Interviewer: How does a small helical binder grip a site made of proline-rich loops, a short strand and the start of a helix, with charges scattered among them? The target is L-threonylcarbamoyladenylate synthase from Thermoprotei.

Target sequence: MLNGSSTMSKPIILKVNPEKPDIEKIREAAMIVKSGGIIVYPTDTVYGLGATPLNEKAVLRVFRVKERDLSKPLPVLISTLEEGFKLGIFNSRALKLARKFWPGPLTIIVRKKKHVPSVVTGGKEGIGLRIPNYEVTLKLIELCGGAIIGTSANKSGFKAAKSAEEALRILNGKVDLILDAGPSPGGVPSTIVDVTGDMVKIIRIGPIMPDEIEKALGEPVEVIPKPPRVKGK

Starting minibinder: MRKYTGKEIVEHALRALEAAKQGNPDAITYLIFMRYLIKKNREKVEKRMEVVKREKLFTEEEYEMLKKFVDSV

Predicted starting complex, target first:
């Protein structure tokens, strides 16, 4: 039985020095994304799997590559707050948090705008947005037109890739290009805060603690995560 | 944010440490939250640690793992 031609095709691999990145290589990666391709790229945490968020076919391909439940939203990385305004409706809470914590490890869930394909948010009203604190990634996003899908480069439920080599092994033949900036810094996933409802909710705890969010907003937050499950208990 | 008791913090920290030992990736971010709560509630946590030791509420292995974590905060 023939495996699909995508497993016979190796992705383009472009190596950049993260301290002196070759902008033309980043532009080449961005052009692949703008053409509806999907890429692996570095971030301040782990390697990401990216597509144009406004290209529904490309977004569906991301779900297939990750074997991800279509009901699970994909976060979107943006280059500037103004680019965020094109994708979501920022209430006063979202603006306060963005001004205080971006660029940085905070994902803010806001109400999505109508033109954003429903597949990006798994049919939900909320879109998760973040300005990452990583120069290579910010330049890539800018050259992509201001936004890129920002999910981890992995199969759903497994560890994300921290290097281009890991991403290639995990996603071999399933992506069009890998932008290789060496090992990722390897960090904690972003804190996720939802400001769309009456109560501010912390959906995931990351580097920004709940009291920092409370201080920035001047109001209480609800912490949603529970202790992780332990097998056999 | 609601208040957490010393008992809750100690029990949640132990559960997260056990999950981490089993390779659960969600335990990492939860343990960051536990460090934060221990810092903010040091006296409550230390009082609860005395109770769990005195009354042997956890196994020796569980207690030693938990004590090491709390002391590292």

Designer: Prolines offer nonpolar rings but no backbone NH to donate a hydrogen bond, while the charged groups need water or a partner. The binder meets this surface mainly with its first two helices. It has 73 residues, so any higher number belongs to the target. The structures and binding effects here, however plausible, are computed rather than measured.

Interviewer: Each step edits the incumbent, the best design so far. How does M1R, Q22W and A27L stack up against the start?

Designer: Far behind in predicted binding, with no reliable placement on the target. The binder's Met1 originally lies against target Pro210 and Val223, and Gln22 hydrogen-bonds to the Lys231 backbone. New charge or bulk could disturb either, and leucine may crowd position 27 near Pro228. The start remains the incumbent.

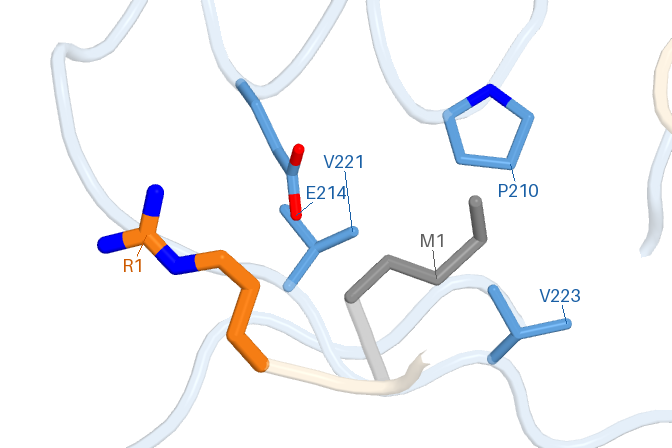
M1R overlaid on the earlier pose near Pro210, Glu214 and Val223, with the old side chain gray, the new one orange and target residues blue. Each close-up shows one of several predicted models, with close polar atoms joined by dashes; only those that persist from model to model count as bonds in the text.

Interviewer: Should H12Y, T29A and Y30W count as a gain-of-binding variant?

Designer: Yes, it gains predicted binding and becomes the incumbent. In the first helix, Tyr12 adds target Lys226 to histidine's contact with Pro227. In the second, Ala29 trades Pro189 for Ile205 and Gly206, while Trp30 extends tyrosine's reach to Ile205 and Pro225. The binder's Arg15 also gains a hydrogen bond to the Pro227 backbone. Broad aromatic faces suit proline rings, and alanine may allow a closer approach, but the edits share the credit.

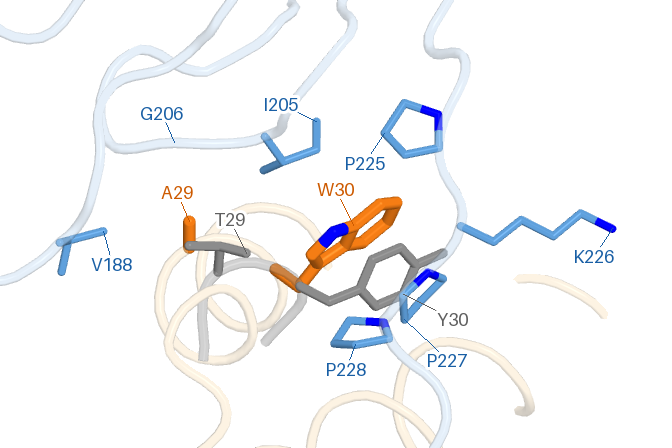
Y30W and T29A beside target Ile205, Gly206 and Pro225 through Pro228.

Interviewer: Should I prioritize Y12Q with W30Y?

Designer: No, predicted binding falls sharply. Gln12 loses target Lys226, Tyr30 loses Pro225, and the hydrogen bond from binder Arg15 disappears. The smaller side chains probably cover this stretch less well.

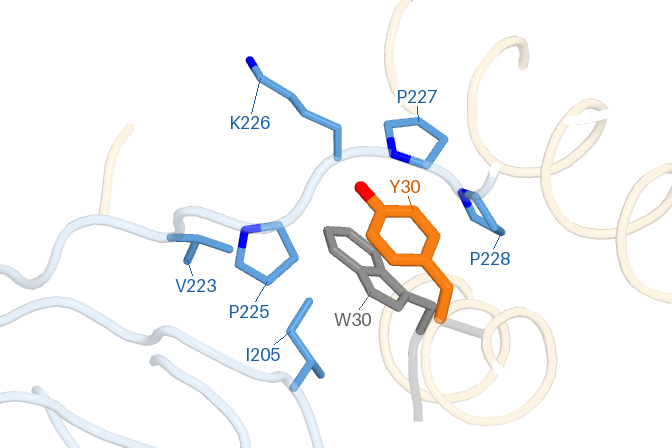
W30Y near target Ile205 and Pro225 through Pro228.

Interviewer: Does combining E18I, W30V and I32L raise, lower or preserve binding?

Designer: It lowers it greatly in the prediction, leaving no trustworthy pose. Valine is too short to span target Ile205 and the prolines as Trp30 does. Isoleucine also removes Glu18's salt bridge to Lys233, and leucine reshapes the side chain facing Met209, so the cause is unresolved.

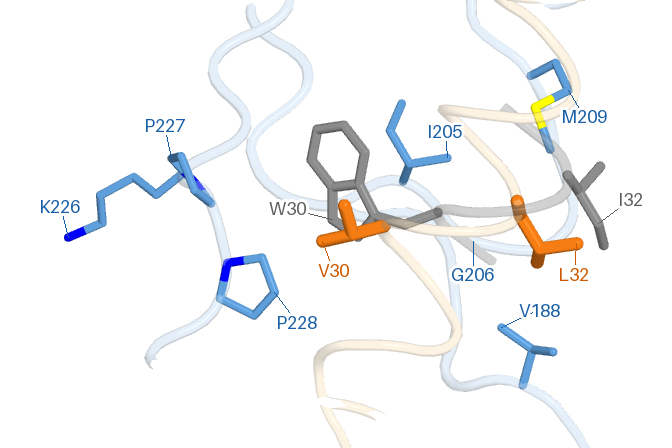
W30V and I32L with target Ile205, Met209, Pro227 and Pro228.

Interviewer: Do A16V, D26E and F33Y weaken the interaction?

Designer: Yes, the modelled interaction weakens and the binder shifts. Position 16 stays peripheral, and Glu26 gains a salt bridge to target Arg204. Tyr33 keeps Ile205 and Val223 and reaches Pro225, but gives up phenylalanine's contacts with Met209 and Pro210. Its hydroxyl may fit poorly in that nonpolar patch.

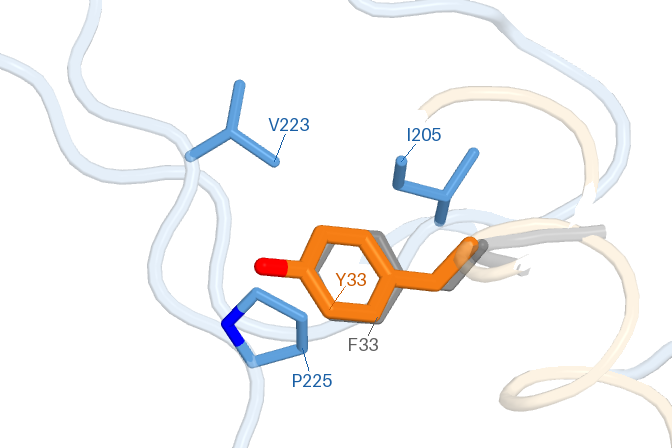
F33Y near target Ile205, Val223 and Pro225, with the old binder overlaid on the new pose.

Interviewer: Would Y12R and A29R make the binder better?

Designer: Probably not; the prediction is much worse. Arg12 keeps tyrosine's neighbours but puts positive charge beside target Lys226. Arg29 leaves Ile205 and Gly206 and sits by Arg204. Repulsion at both places is a plausible cause.

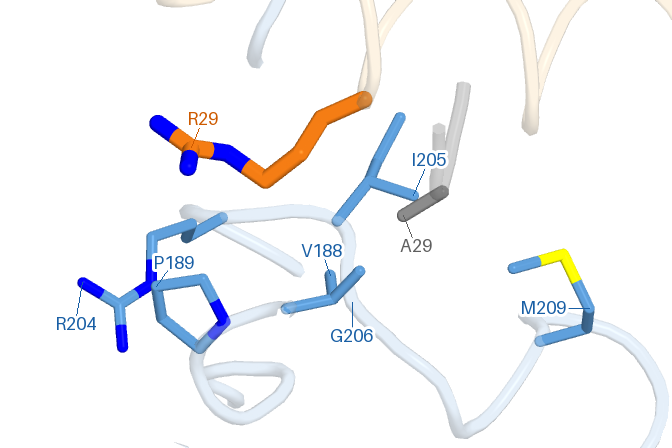
A29R among target Arg204, Ile205 and Gly206.

Interviewer: Where does E18V with A19R stand against the incumbent?

Designer: Ahead in predicted binding, so it takes over. Both sit in the first helix. Val18 exchanges the salt bridge with target Lys233 for contact with Val230, while Arg19 keeps alanine's Pro228 contact and also reaches Val230. Valine and arginine's carbon stem may together cover that nonpolar residue well enough to offset the lost charge pair.

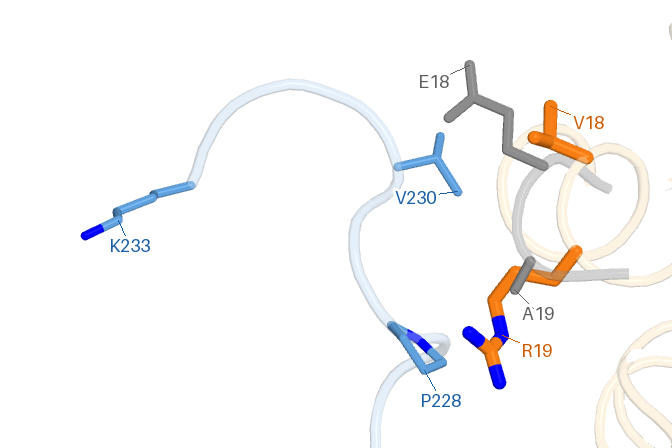
A19R and E18V beside target Pro228, Val230 and Lys233.

Interviewer: Is I32Q, F58M and E62D a gain-of-binding combination?

Designer: Yes, a gain is predicted, and all three carry forward. Gln32 rests against target Met209 as isoleucine did, and loop position 58 has no consistent target contact either way. In the third helix, Asp62 forms a salt bridge to Lys233 that Glu62 lacked in the previous incumbent, and binder Val18 now touches that lysine too. Giving it an acidic partner again may help, though no edit is isolated.

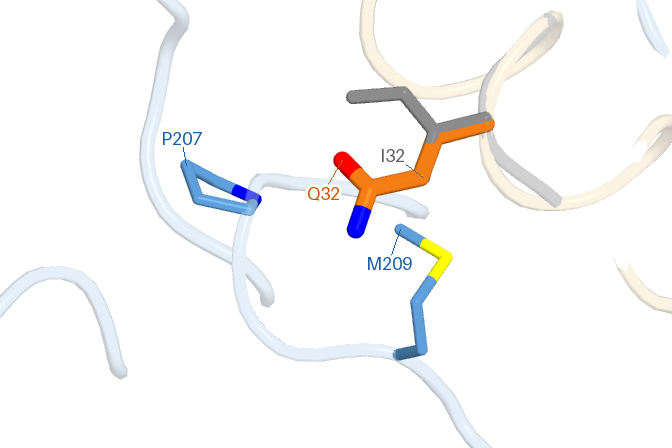
I32Q near target Pro207 and Met209.

Interviewer: Do L14A, D26N and A29H deserve priority?

Designer: No, expected binding drops steeply. Ala14 loses leucine's contact with target Lys233, and Asn26 loses aspartate's faint touch on Pro189 and Pro228. His29 gives up Gly206 but reaches Pro189 and Arg204 and hydrogen-bonds to the Ile205 backbone. Those additions don't explain the drop; its bulk may disturb the close fit alanine allows.

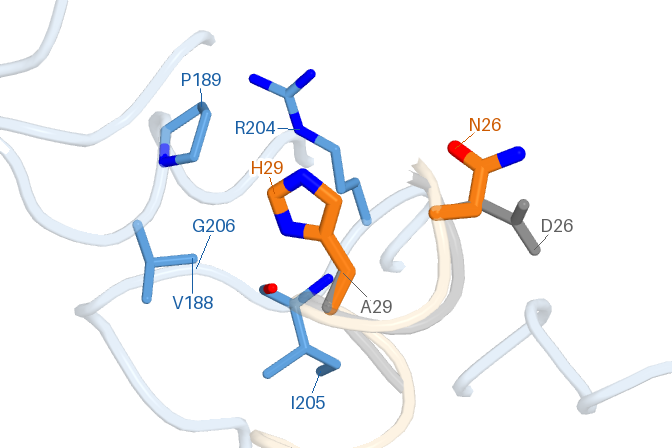
A29H and D26N near target Pro189, Arg204 and Ile205, with the old binder overlaid on the new pose.

Interviewer: What do V18Y, W30M and Q32L do to binding?

Designer: They lower predicted binding severely, and no dependable pose emerges. Flexible methionine probably cannot replace Trp30's flat surface against target Pro225 and Pro227. Tyrosine might also crowd Val18's place by Val230 and Lys233, and leucine alters the side chain facing Met209.

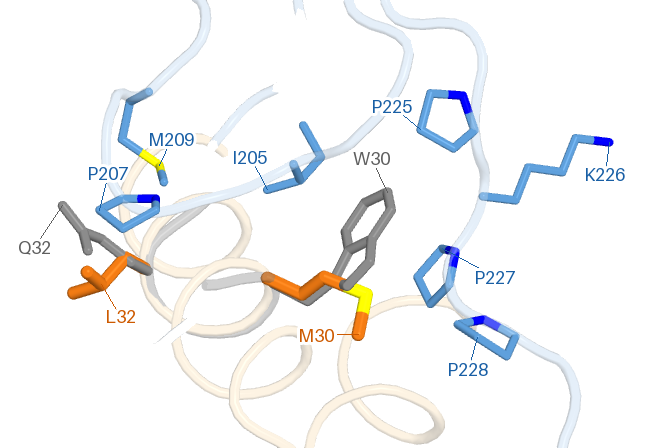
W30M and Q32L overlaid on the earlier pose near target Ile205, Met209, Pro225 and Pro227.

Interviewer: Does R15W with W30Q loosen the interaction?

Designer: Yes, greatly, in the prediction, which cannot place the binder with confidence. The edits remove the arginine that hydrogen-bonds to target Pro227 and put a polar amide where Trp30 covers nonpolar surface. A tryptophan elsewhere apparently doesn't compensate.

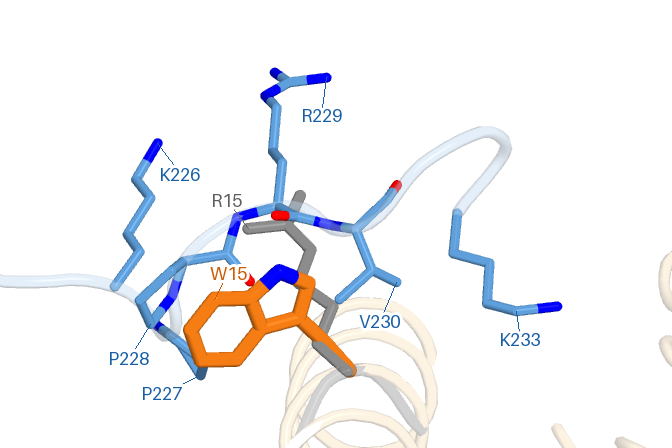
R15W overlaid on the earlier pose beside target Pro227, Pro228 and Arg229.

Interviewer: Would V18L, W30Y and K44L be an improvement?

Designer: Probably not; predicted binding is worse. Leu18 keeps target Val230 but loses Lys233. Tyr30 holds Ile205 and both prolines and hydrogen-bonds to the Pro225 backbone, but loses Lys226. Position 44 has no lasting target contact before or after. Thinner coverage of the two lysines may outweigh the new bond.

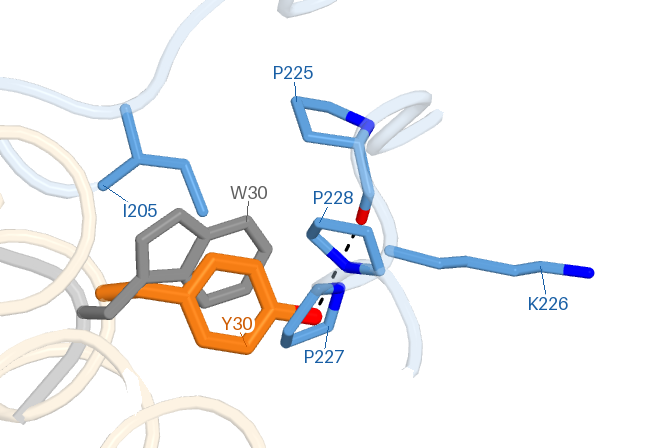
W30Y beside target Ile205, Pro225, Lys226 and Pro227.

Interviewer: How does M1S with W30L compare with the incumbent?

Designer: It is predicted far behind, without a credible pose. Serine lacks Met1's reach across target Pro210, Asp211 and Glu214, and leucine lacks Trp30's breadth. Being hydrophobic may not be enough at position 30, though the edits can't be separated.

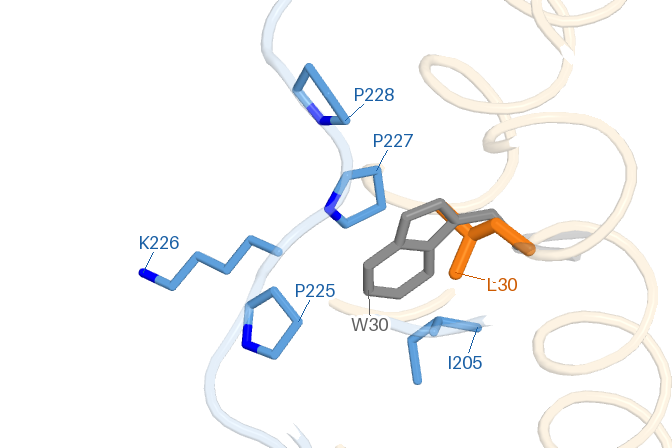
W30L overlaid on the earlier pose near target Ile205, Pro225 and Pro227.

Interviewer: Should Q22R, P25V and F33K be considered a binding gain?

Designer: No, the computed loss is large and the placement uncertain. The binder's Gln22 and Pro25 only graze the target, whereas Phe33 nestles among Ile205, Met209, Pro210 and Val223. Putting lysine's charge there is the likeliest problem.

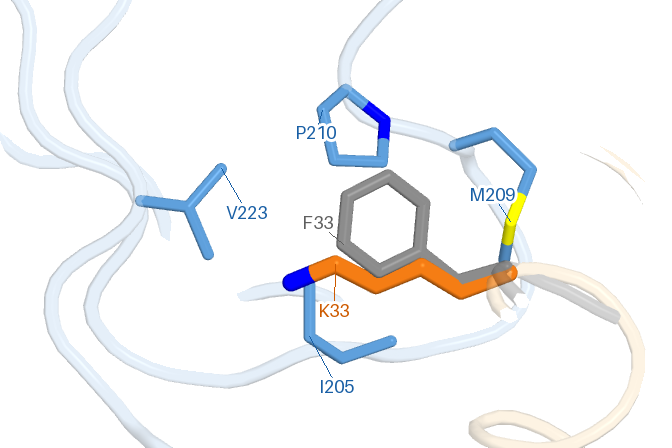
F33K overlaid on the earlier pose among target Ile205, Met209, Pro210 and Val223.

Interviewer: Should I put Y12K, L14R and R15A high on the list to make?

Designer: No, predicted binding falls a long way. The pose shifts, and all three positions disengage, giving up target Lys226, Pro227, Arg229 and Lys233. Alanine cannot supply Arg15's hydrogen bond, and the new positive charges may be repelled by this basic stretch.

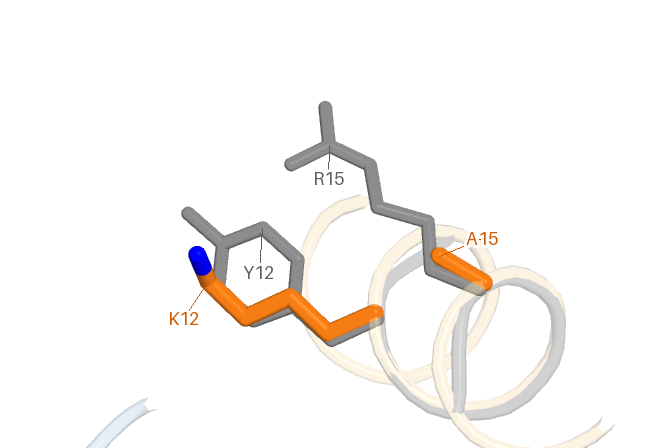
R15A and Y12K, with the old binder overlaid on the new pose and no target residue close enough to draw.

Interviewer: Is binding raised, lowered or preserved by R15S, P25V and Q32V?

Designer: The prediction lowers it substantially. Val25 gains target Pro189 and Val32 retains Met209, but Ser15 merely brushes the loop and loses the hydrogen bond to Pro227. Arginine's reach seems worth its proximity to the like-charged Arg229.

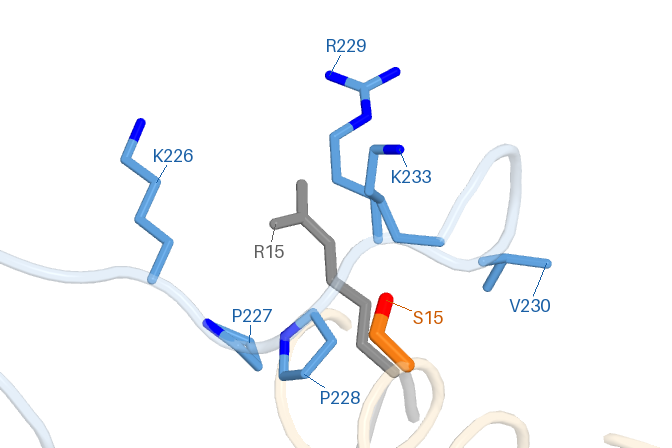
R15S near target Pro227, Pro228, Arg229 and Val230.

Interviewer: Do Y12H and V18A weaken the hold on the target?

Designer: Yes, the expected weakening is large. His12 keeps target Pro227 but loses Lys226, and Ala18 keeps Val230 but loses Lys233. Neighbouring binder residues Leu14 and Arg19 shed contacts too, suggesting that the first helix sits less snugly.

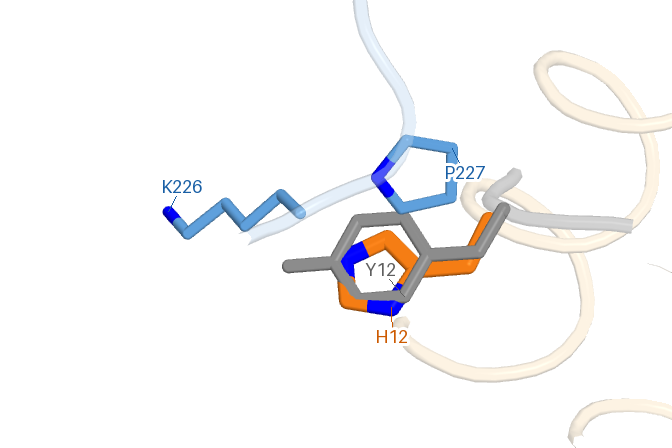
Y12H beside target Lys226 and Pro227.

Interviewer: Would Y12E with W30Y make a better binder?

Designer: Probably not; it is predicted to be much worse and adopts a different pose. Glu12 forms no lasting contact, although an acid might seem to suit target Lys226. Tyr30 touches Lys226 through Pro228 but loses Ile205 and Pro225. This stretch appears to favor ring surface over simple charge matching.

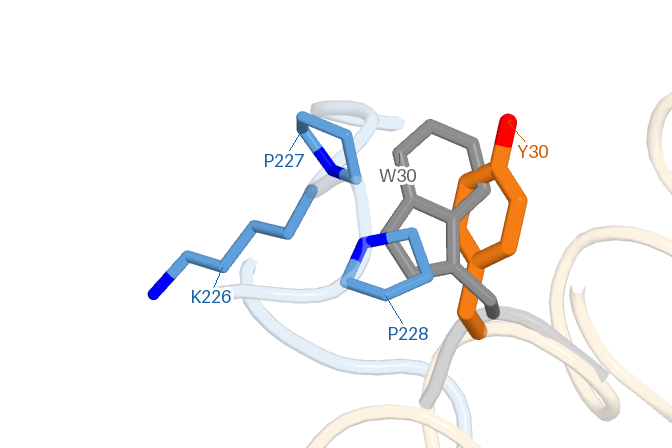
W30Y near target Lys226, Pro227 and Pro228, with the old binder overlaid on the new pose.

Interviewer: Which design comes out best overall?

Designer: The one carrying H12Y, E18V, A19R, T29A, Y30W, I32Q, F58M and E62D. Its predicted binding is far better than the start's, and its interface is modelled with confidence.

Final sequence: MRKYTGKEIVEYALRALVRAKQGNPDAIAWLQFMRYLIKKNREKVEKRMEVVKREKLMTEEDYEMLKKFVDSV

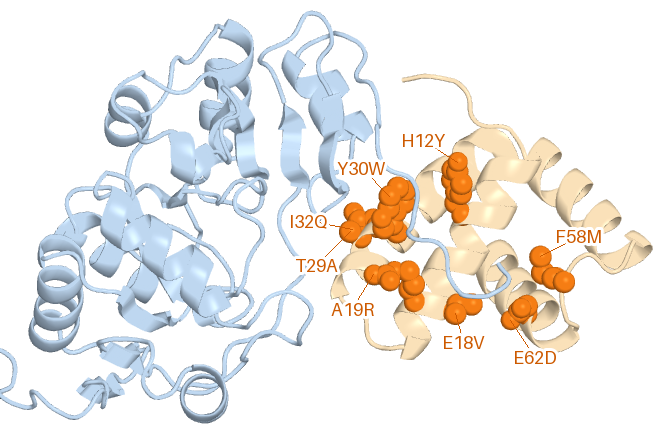
The final complex, with the target pale blue, the binder pale orange and side chains that differ from the start as orange spheres.

Interviewer: What does this target want from a binder?

Designer: The predictions favor broad aromatic coverage of target Ile205 and Pro225 through Pro227, supplied by the binder's Trp30 and Tyr12, with Arg15 hydrogen-bonding to the Pro227 backbone. They favor small Ala29 against Ile205 and Gly206, nonpolar Phe33 in the patch around Met209 and Val223, and Met1 along the helix starting at Pro210. Farther along the target's tail, binder Val18 and Arg19 cover Val230, while Leu14 and acidic Asp62 meet Lys233.

They disfavor smaller replacements for Trp30, nonaromatic or smaller residues at 12, losing Arg15, bulk at 29, polar groups at 33, and new positive charge aimed at target Arg204 or Lys226. Because the edits come in groups, each preference for a single position remains an inference.